Nanobody mutations at the surface of a bacterial dehydratase

A phenylalanine on a strand of the target stood out at this site, with a helix bearing several acidic side chains nearby. The target was 4a-hydroxytetrahydrobiopterin dehydratase from Thiotrichaceae, and the binder was a nanobody. All structures and binding effects here were computational predictions, with nothing measured.

The target sequence: MSAENLDQAWKVSKRPANISRSFQFETYDALRQFLDDLADVSEKAGYYPNLNFTRTQVNVSIESDADELGSREYQFAEQTDALLTQQAA

The starting nanobody, numbered sequentially along its chain: QVQLVESGGGLVQAGASLRLSCAASGSLINRPILLMGWYRQAPGKQRELVAAILGRNGSTNYADSVKGRFTISRDRAKNMVYLQMNSLKPEDTAVYYCNFEPFGSSGGKESWGQGTQVTVSS

Co-folded model of the target and the binder:
């Protein structure tokens, strides 16, 4: 189940239906690489999350068009988390 | 292809303010993941980020040396990006460049303006 596989770092909200997570980076270059990879994930998925950033942090917010979160939002969160494995390795 | 034109540079005394403008041609500014920003380069130094703004939601990032003094903003209707520079110091002397950086494989290449000189005398 997508919700059962969701990393606990994702914060879930119900009004509006939303999940969000902050991603930390040691350098601005690593942050920009994350944005580049996330843009490719977004384009392939046909969905663009809301993004906020600081010098070392990106907050990714995934909102549902419906009143509740579904598998599409959870799958996007999993795809985003996979980018950490690529960078950390 | 995007063209960027900077304006608003000049020679000012320390403590003064300047507002830089960057005019972008085309519709690139509407891309969902686009980083727009100002960089500067002083003679003999590497180009450094001054301020950046994400196009869609306006999230901003500043160099520590300019926090509290500089403000980046944009006007989507006019395809403009601005840098308000207050409390200028001689250390802010540099050529300032506007930069648009699209992300993703289909985003195209980043674009740079020709630069505008800012000189702050003591």
């Amino acid at each position: 189940m997508s919700a059962e596989n969701l990393d606990q770092a994702w914060k879930v909200s119900k009004r509006p239906a939303n999940i969000s997570r902050s991603f930390q980076f040691e350098t601005y270059d690593a942050l920009r690489q994350f944005l580049d990879d996330l843009a490719d994930v977004s384009e392939k998925a046909g969905y663009y999350p809301n993004l906020n950033f600081t010098r070392t942090q990106v907050n990714v917010s995934i909102e549902s068009d419906a009143d509740e979160l579904g598998s599409r939002e959870y799958q996007f969160a999993e795809q985003t988390d996979a980018l950490l494995t690529q960078q950390a390795a | 292809q995007v063209q960027l034109v900077e304006s608003g540079g000049g020679l000012v005394q320390a403590g003064a303010s300047l507002r830089l403008s960057c005019a972008a041609s085309g519709s690139l500014i509407n891309r969902p993941i686009l980083l727009m920003g100002w960089y500067r380069q002083a003679p003999g130094k590497q180009r450094e980020l001054v301020a950046a703004i994400l196009g869609r939601n306006g999230s901003t990032n500043y160099a520590d040396s300019v926090k509290g003094r500089f403000t980046i903003s944009r006007d989507r209707a006019k395809n403009m990006v601005y840098l308000q520079m207050n409390s200028l110091k001689p250390e802010d002397t540099a050529v300032y460049y506007c930069n648009f950086e699209p992300f993703g494989s289909s985003g195209g290449k980043e674009s740079w303006g020709q630069g505008t000189q800012v000189t702050v005398s003591s």

That phenylalanine, the target's Phe53, lay against the nanobody's CDR1 and CDR2, while CDR3 ran along the helix. Each design changed one nanobody residue in the current lead, initially the starting sequence.

1. Against the starting design, asparagine in place of Gly104 likely lost on binding by a wide margin. The backbone of this CDR3 glycine had hydrogen-bonded to the target's Asp36, and the mutant gave no reliable complex. Perhaps that close approach required glycine's small size or backbone freedom.

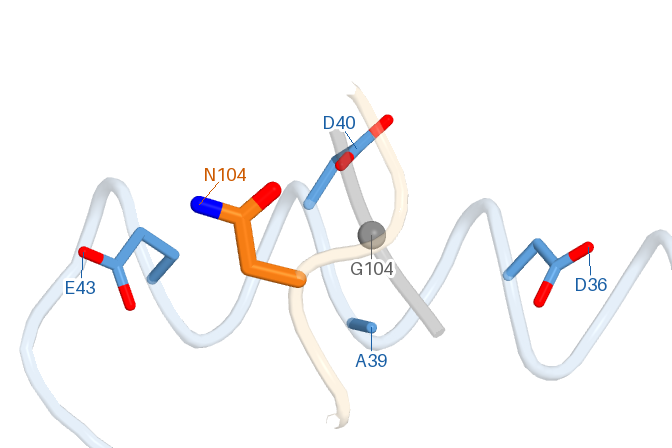
Asparagine in place of Gly104 near the target's Asp36, Ala39, Asp40 and Glu43, with the old side chain gray, the new one orange and target residues blue. Only one of the repeated predictions is pictured each time, with dashes for its possible hydrogen bonds; a bond that most other predictions lack is treated as absent in the text.

2. Aspartate in place of Asn61, in CDR2, favorably shifted predicted binding. It kept asparagine's packing against the target's Phe53 and Thr54, adding a salt bridge to Arg55 and a hydrogen bond to that residue's backbone. The charge pairing presumably outweighed the nanobody's Lys67 coming close to the same arginine. This design became the current lead.

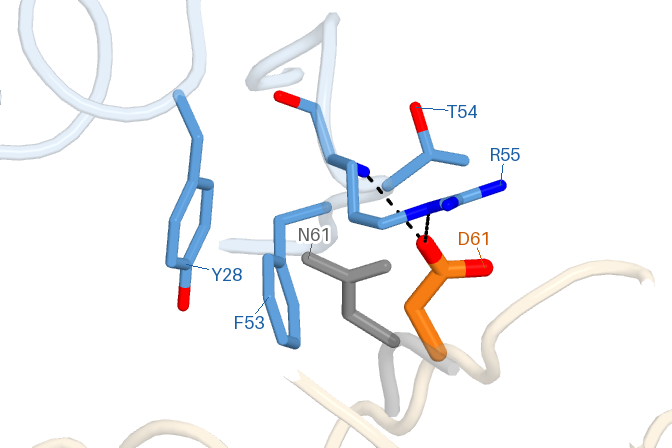
Aspartate in place of Asn61, with the target's Phe53, Thr54 and Arg55.

3. Leucine in place of Pro32 greatly weakened predicted binding. The CDR1 proline had rested against the target's Tyr48, whereas with leucine the nanobody could not be placed with confidence. Proline's ring restrains the backbone, so it may have shaped the loop as well as supplying a contact.

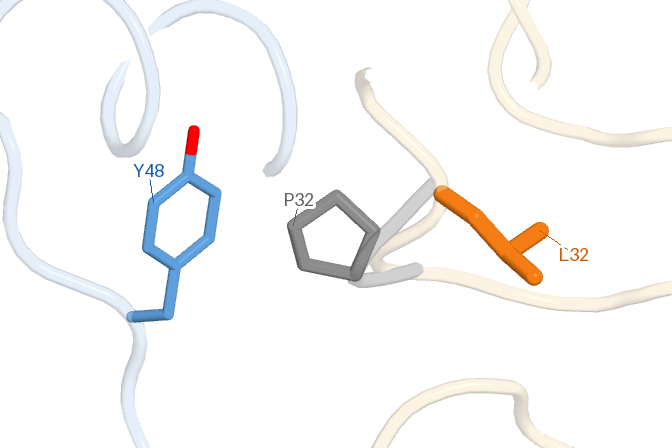
Leucine in place of Pro32, beside the target's Tyr48.

4. Against the current lead, tyrosine in place of Phe103 likely lost heavily on binding. In CDR3, phenylalanine had packed against the target's Arg32, Leu35 and Asp36. Tyrosine lay instead against Ala39, Glu43 and Tyr48, and the nanobody's Pro32 and Ile33 lost contact with that tyrosine of the target. The added hydroxyl may have been a poor fit for the original spot.

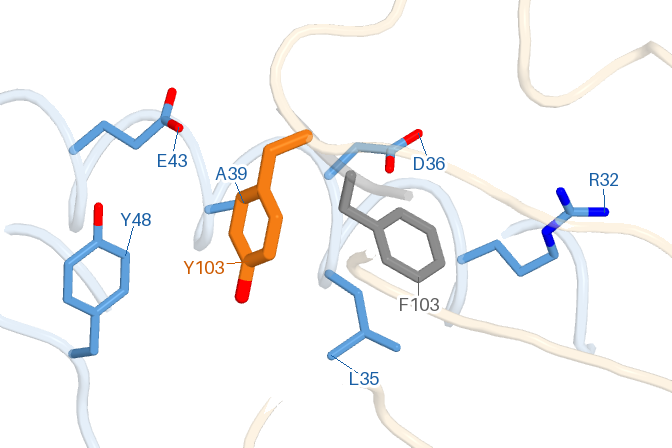
Tyrosine in place of Phe103, with the target's Arg32, Leu35, Asp36, Ala39, Glu43 and Tyr48.

5. Isoleucine in place of Ser105 shifted predicted binding sharply for the worse. This CDR3 serine had hydrogen-bonded to the target's Asp40 through both backbone and side chain, and the mutant yielded no trustworthy pose. A branched, nonpolar group was plausibly a poor neighbor for the carboxylate.

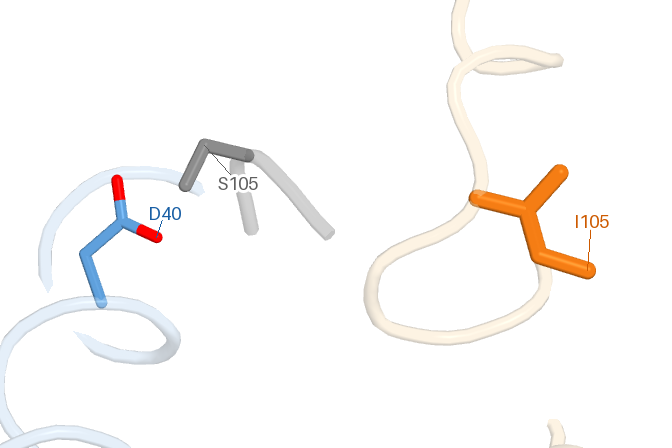
Isoleucine in place of Ser105, laid onto the earlier design's pose, beside the target's Asp40.

6. Lysine in place of Thr60 left predicted binding essentially unchanged. Both residues only grazed the target's Phe53, suggesting that this CDR2 side chain contributed little to the interface. The current lead kept threonine.

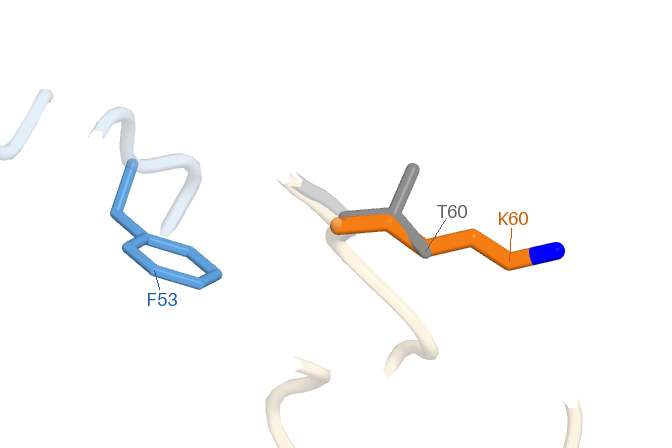
Lysine in place of Thr60, near the target's Phe53.

7. Against the current lead, methionine in place of Ala52 likely lost on binding. Alanine, in CDR2, had packed against the target's Phe53, and methionine reached Tyr28 as well. However, the nanobody's Leu49 lost Tyr28, its Asp61 lost Phe53, and its Ser59 moved a backbone-directed hydrogen bond from Phe53 to the target's Leu51. The extra bulk seemed to unsettle its neighbors.

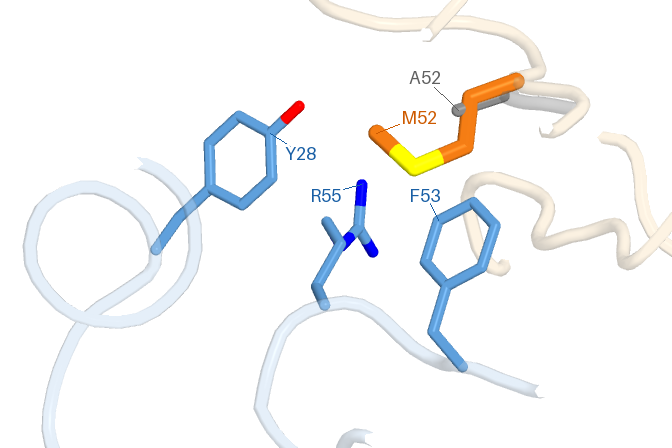
Methionine in place of Ala52, with the target's Tyr28, Phe53 and Arg55.

8. Histidine in place of Phe103 unfavorably shifted predicted binding. It hydrogen-bonded to the target's Asp40 and, through its backbone, to Asp36, but gave up phenylalanine's packing on Arg32 and Leu35. The nanobody's Ser105 and Ser106 also lost hydrogen bonds to the helix. The new polar contacts apparently could not replace a well-seated nonpolar ring.

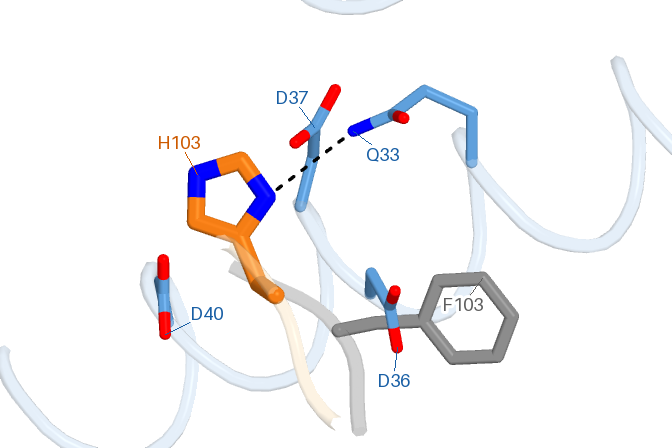
Histidine in place of Phe103, with the old binder laid onto the new pose, near the target's Asp36 and Asp40.

9. Phenylalanine in place of Ile33 left predicted binding about the same. The CDR1 isoleucine had touched the target's Ala39, Tyr48 and Leu51, and the ring extended this to Leu38, Ser42 and Pro49. There was evidently room for a larger hydrophobic group, but broader contact brought no clear gain, and isoleucine stayed.

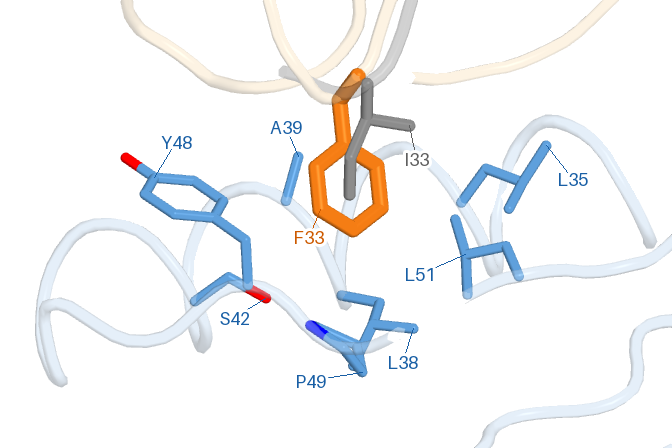
Phenylalanine in place of Ile33, among the target's Leu38, Ala39, Ser42, Tyr48, Pro49 and Leu51.

10. Against the current lead, histidine in place of Ser105 likely lost on binding. Its side chain still hydrogen-bonded to the target's Asp40, but the backbone bond disappeared, and the nanobody's Phe103 came away from the target's Leu35 and Asp36. Taken with the isoleucine result, this suggested that small size mattered here along with polarity.

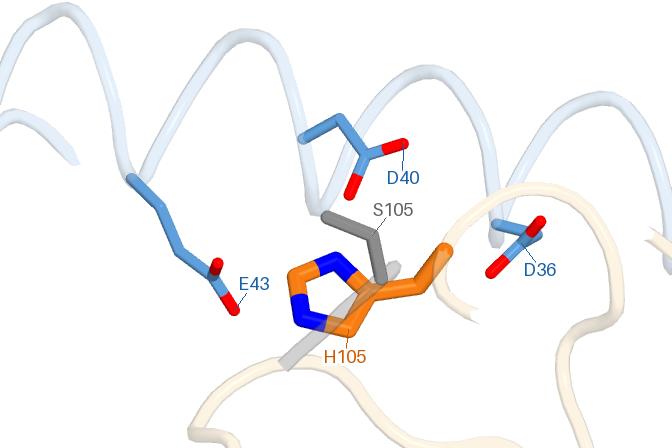
Histidine in place of Ser105, with the target's Asp36, Asp40 and Glu43.

11. Methionine in place of Pro32 moved predicted binding strongly in the unfavorable direction. Proline's contact with the target's Tyr48 again gave way to an uncertain pose. Neither leucine nor methionine could stand in, which pointed to proline's shape more than its hydrophobicity.

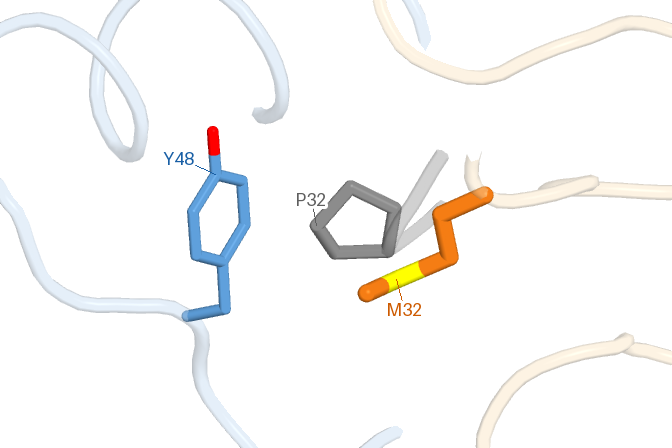
Methionine in place of Pro32, laid onto the earlier design's pose, beside the target's Tyr48.

12. Asparagine in place of the nanobody's Leu35 severely weakened predicted binding. This CDR1 leucine had packed against the target's Arg32 and Phe53, and no dependable arrangement emerged without it. An amide of similar size was probably too polar to sit against the aromatic ring.

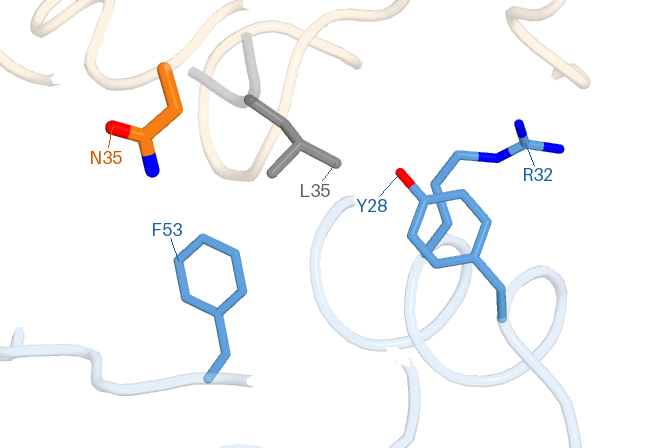
Asparagine in place of the nanobody's Leu35, with the target's Tyr28, Arg32 and Phe53.

13. Against the current lead, arginine in place of Phe103 likely lost badly on binding. Phenylalanine's packing on the helix dwindled to a glancing contact with the target's Asp36, and the nanobody shifted. Its Arg31 gained a salt bridge to the target's Asp40, but its Ile33 left Ala39, Tyr48 and Leu51. Even beside an acidic helix, this position appeared to need a nonpolar ring.

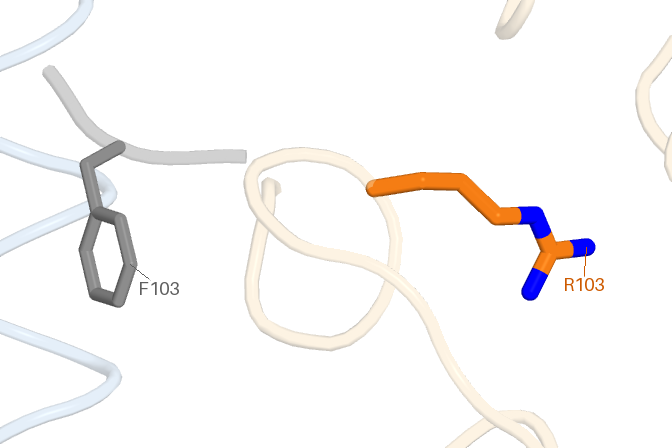
Arginine in place of Phe103, with the old binder laid onto the new pose and no target residue close enough to draw.

14. Glutamate in place of Gly104 shifted predicted binding far downward. Where glycine's backbone had bonded to the target's Asp36, there was again no credible complex. Repulsion from the acidic helix may have contributed, but neutral asparagine had also fared very poorly, so losing glycine itself was the simpler explanation.

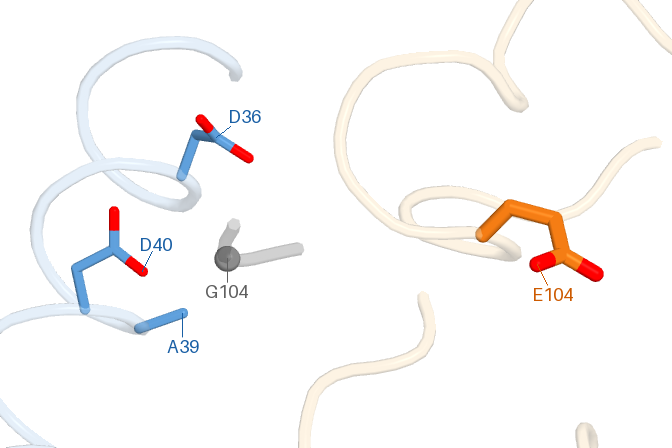
Glutamate in place of Gly104, laid onto the earlier design's pose, near the target's Asp36, Ala39 and Asp40.

15. Alanine in place of Pro102 strengthened predicted binding. Neither residue held a steady contact with the target, so removing the ring may have let CDR3 settle differently. The backbones of the nanobody's Ser105 and Ser106 gained hydrogen bonds to the target's Glu43 and Asp40, respectively, although Ser105 lost its side-chain bond to Asp40. The target's Arg55 gained packing from Asp61 and was relieved of nearby Lys67, but lost a salt bridge to the nanobody's Asp64. This design became the current lead.

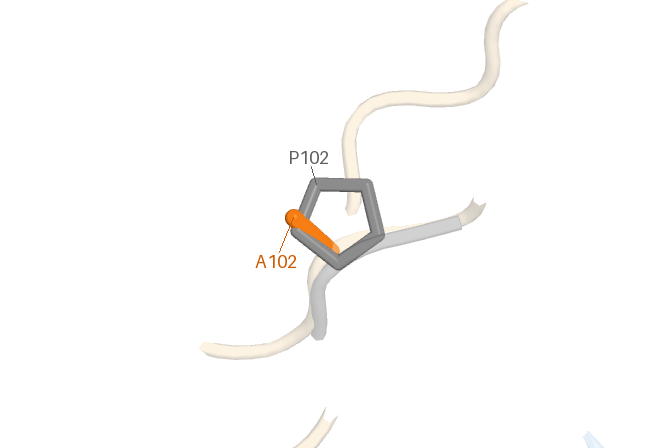
Alanine in place of Pro102, with no target residue close enough to draw.

16. Against the current lead, glycine in place of the nanobody's Leu28 likely lost on binding by a large margin. This CDR1 leucine had no consistent target contact, yet the mutant could not be positioned reliably. The contacts offered no explanation, though leucine may have supported the loop from within.

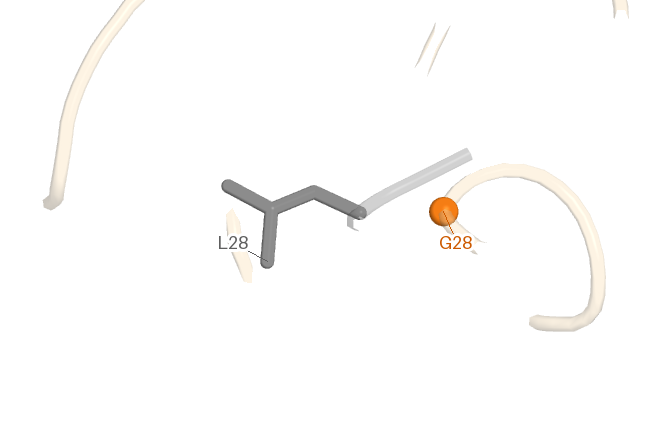
Glycine in place of the nanobody's Leu28, with no target residue close enough to draw.

17. Tyrosine in place of Arg56, in CDR2, shifted predicted binding unfavorably. Arginine had lain against the target's Tyr48, whereas tyrosine packed on Leu51 and hydrogen-bonded to the backbone of Pro49. The nanobody's Ile33 lost its own contact with Leu51, and Asp61 its packing on Arg55, so the new contacts may have come at the expense of better ones.

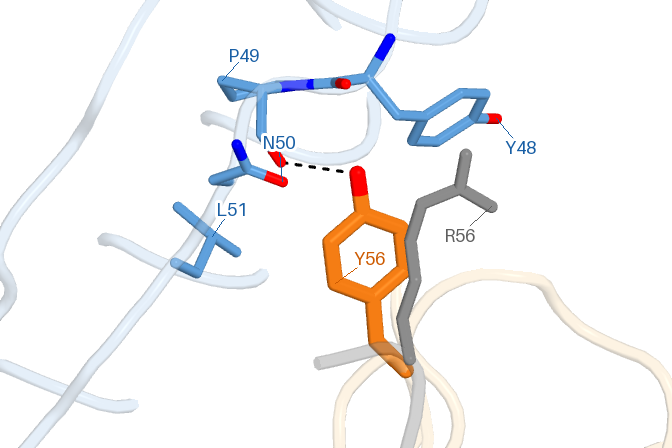
Tyrosine in place of Arg56, with the target's Tyr48, Pro49, Asn50 and Leu51.

18. Asparagine in place of Asp61 weakened predicted binding. This reversal retained packing on the target's Phe53, Thr54 and Arg55, but removed the salt bridge and the hydrogen bond to the arginine's backbone. Since the side chains are nearly identical in shape, the result supported a role for the charge.

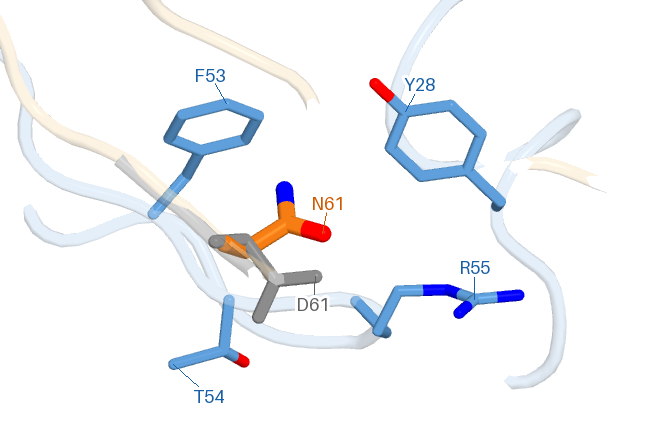
Asparagine in place of Asp61, with the target's Phe53, Thr54 and Arg55.

19. Against the current lead, isoleucine in place of the nanobody's Leu35 likely won on binding, and was carried forward. Leucine had by then been touching the target's Tyr28, Arg32 and Phe53, while isoleucine touched only Phe53. The contacts did not explain the gain. Unlike asparagine, isoleucine kept the position hydrophobic, and its branching near the backbone may have suited the local structure.

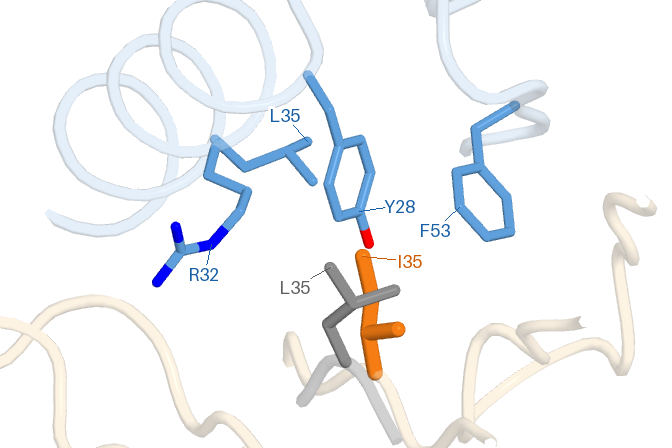
Isoleucine in place of the nanobody's Leu35, with the target's Tyr28, Arg32, Leu35 and Phe53.

The best design overall combined Ile35, Asp61 and Ala102. It had a confidently modelled interface and was predicted to bind far better than the starting nanobody.

Its sequence: QVQLVESGGGLVQAGASLRLSCAASGSLINRPILIMGWYRQAPGKQRELVAAILGRNGSTDYADSVKGRFTISRDRAKNMVYLQMNSLKPEDTAVYYCNFEAFGSSGGKESWGQGTQVTVSS

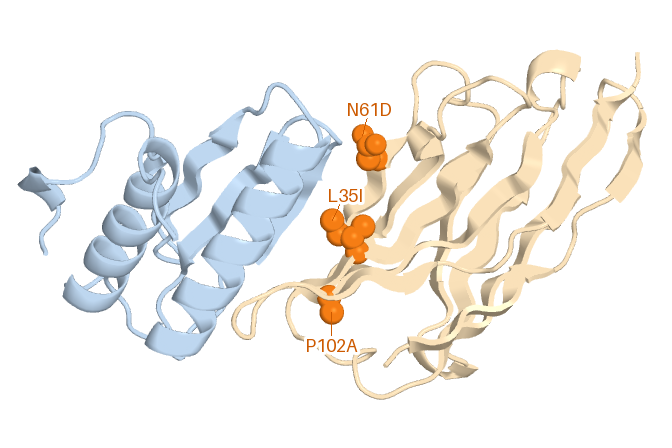
The final complex, with the target pale blue, the nanobody pale orange and the side chains that differ from the start shown as orange spheres.

Around the target's Phe53, the predictions favored a close hydrophobic fit: isoleucine at nanobody position 35 and a small alanine at 52, alongside the untested Leu54. They favored aspartate at 61 to pair with the target's Arg55. Against the target's Tyr48, they preferred proline at 32 and accepted either isoleucine or phenylalanine at 33.

Along the target's helix, they favored the nanobody's Phe103 against Arg32, Leu35 and Asp36, followed by Gly104 and a small, polar Ser105, whose backbones bonded to the acidic side chains. Alanine was preferred to proline at 102. The nanobody's Glu101 and Glu110 formed salt bridges with the target's Arg32, though neither was varied.

The changes to avoid, by these predictions, were added bulk at nanobody positions 52, 104 and 105, more polar side chains at 35 and 103, tyrosine at 56, and the loss of Pro32 or Leu28, residues that may have held CDR1 in shape.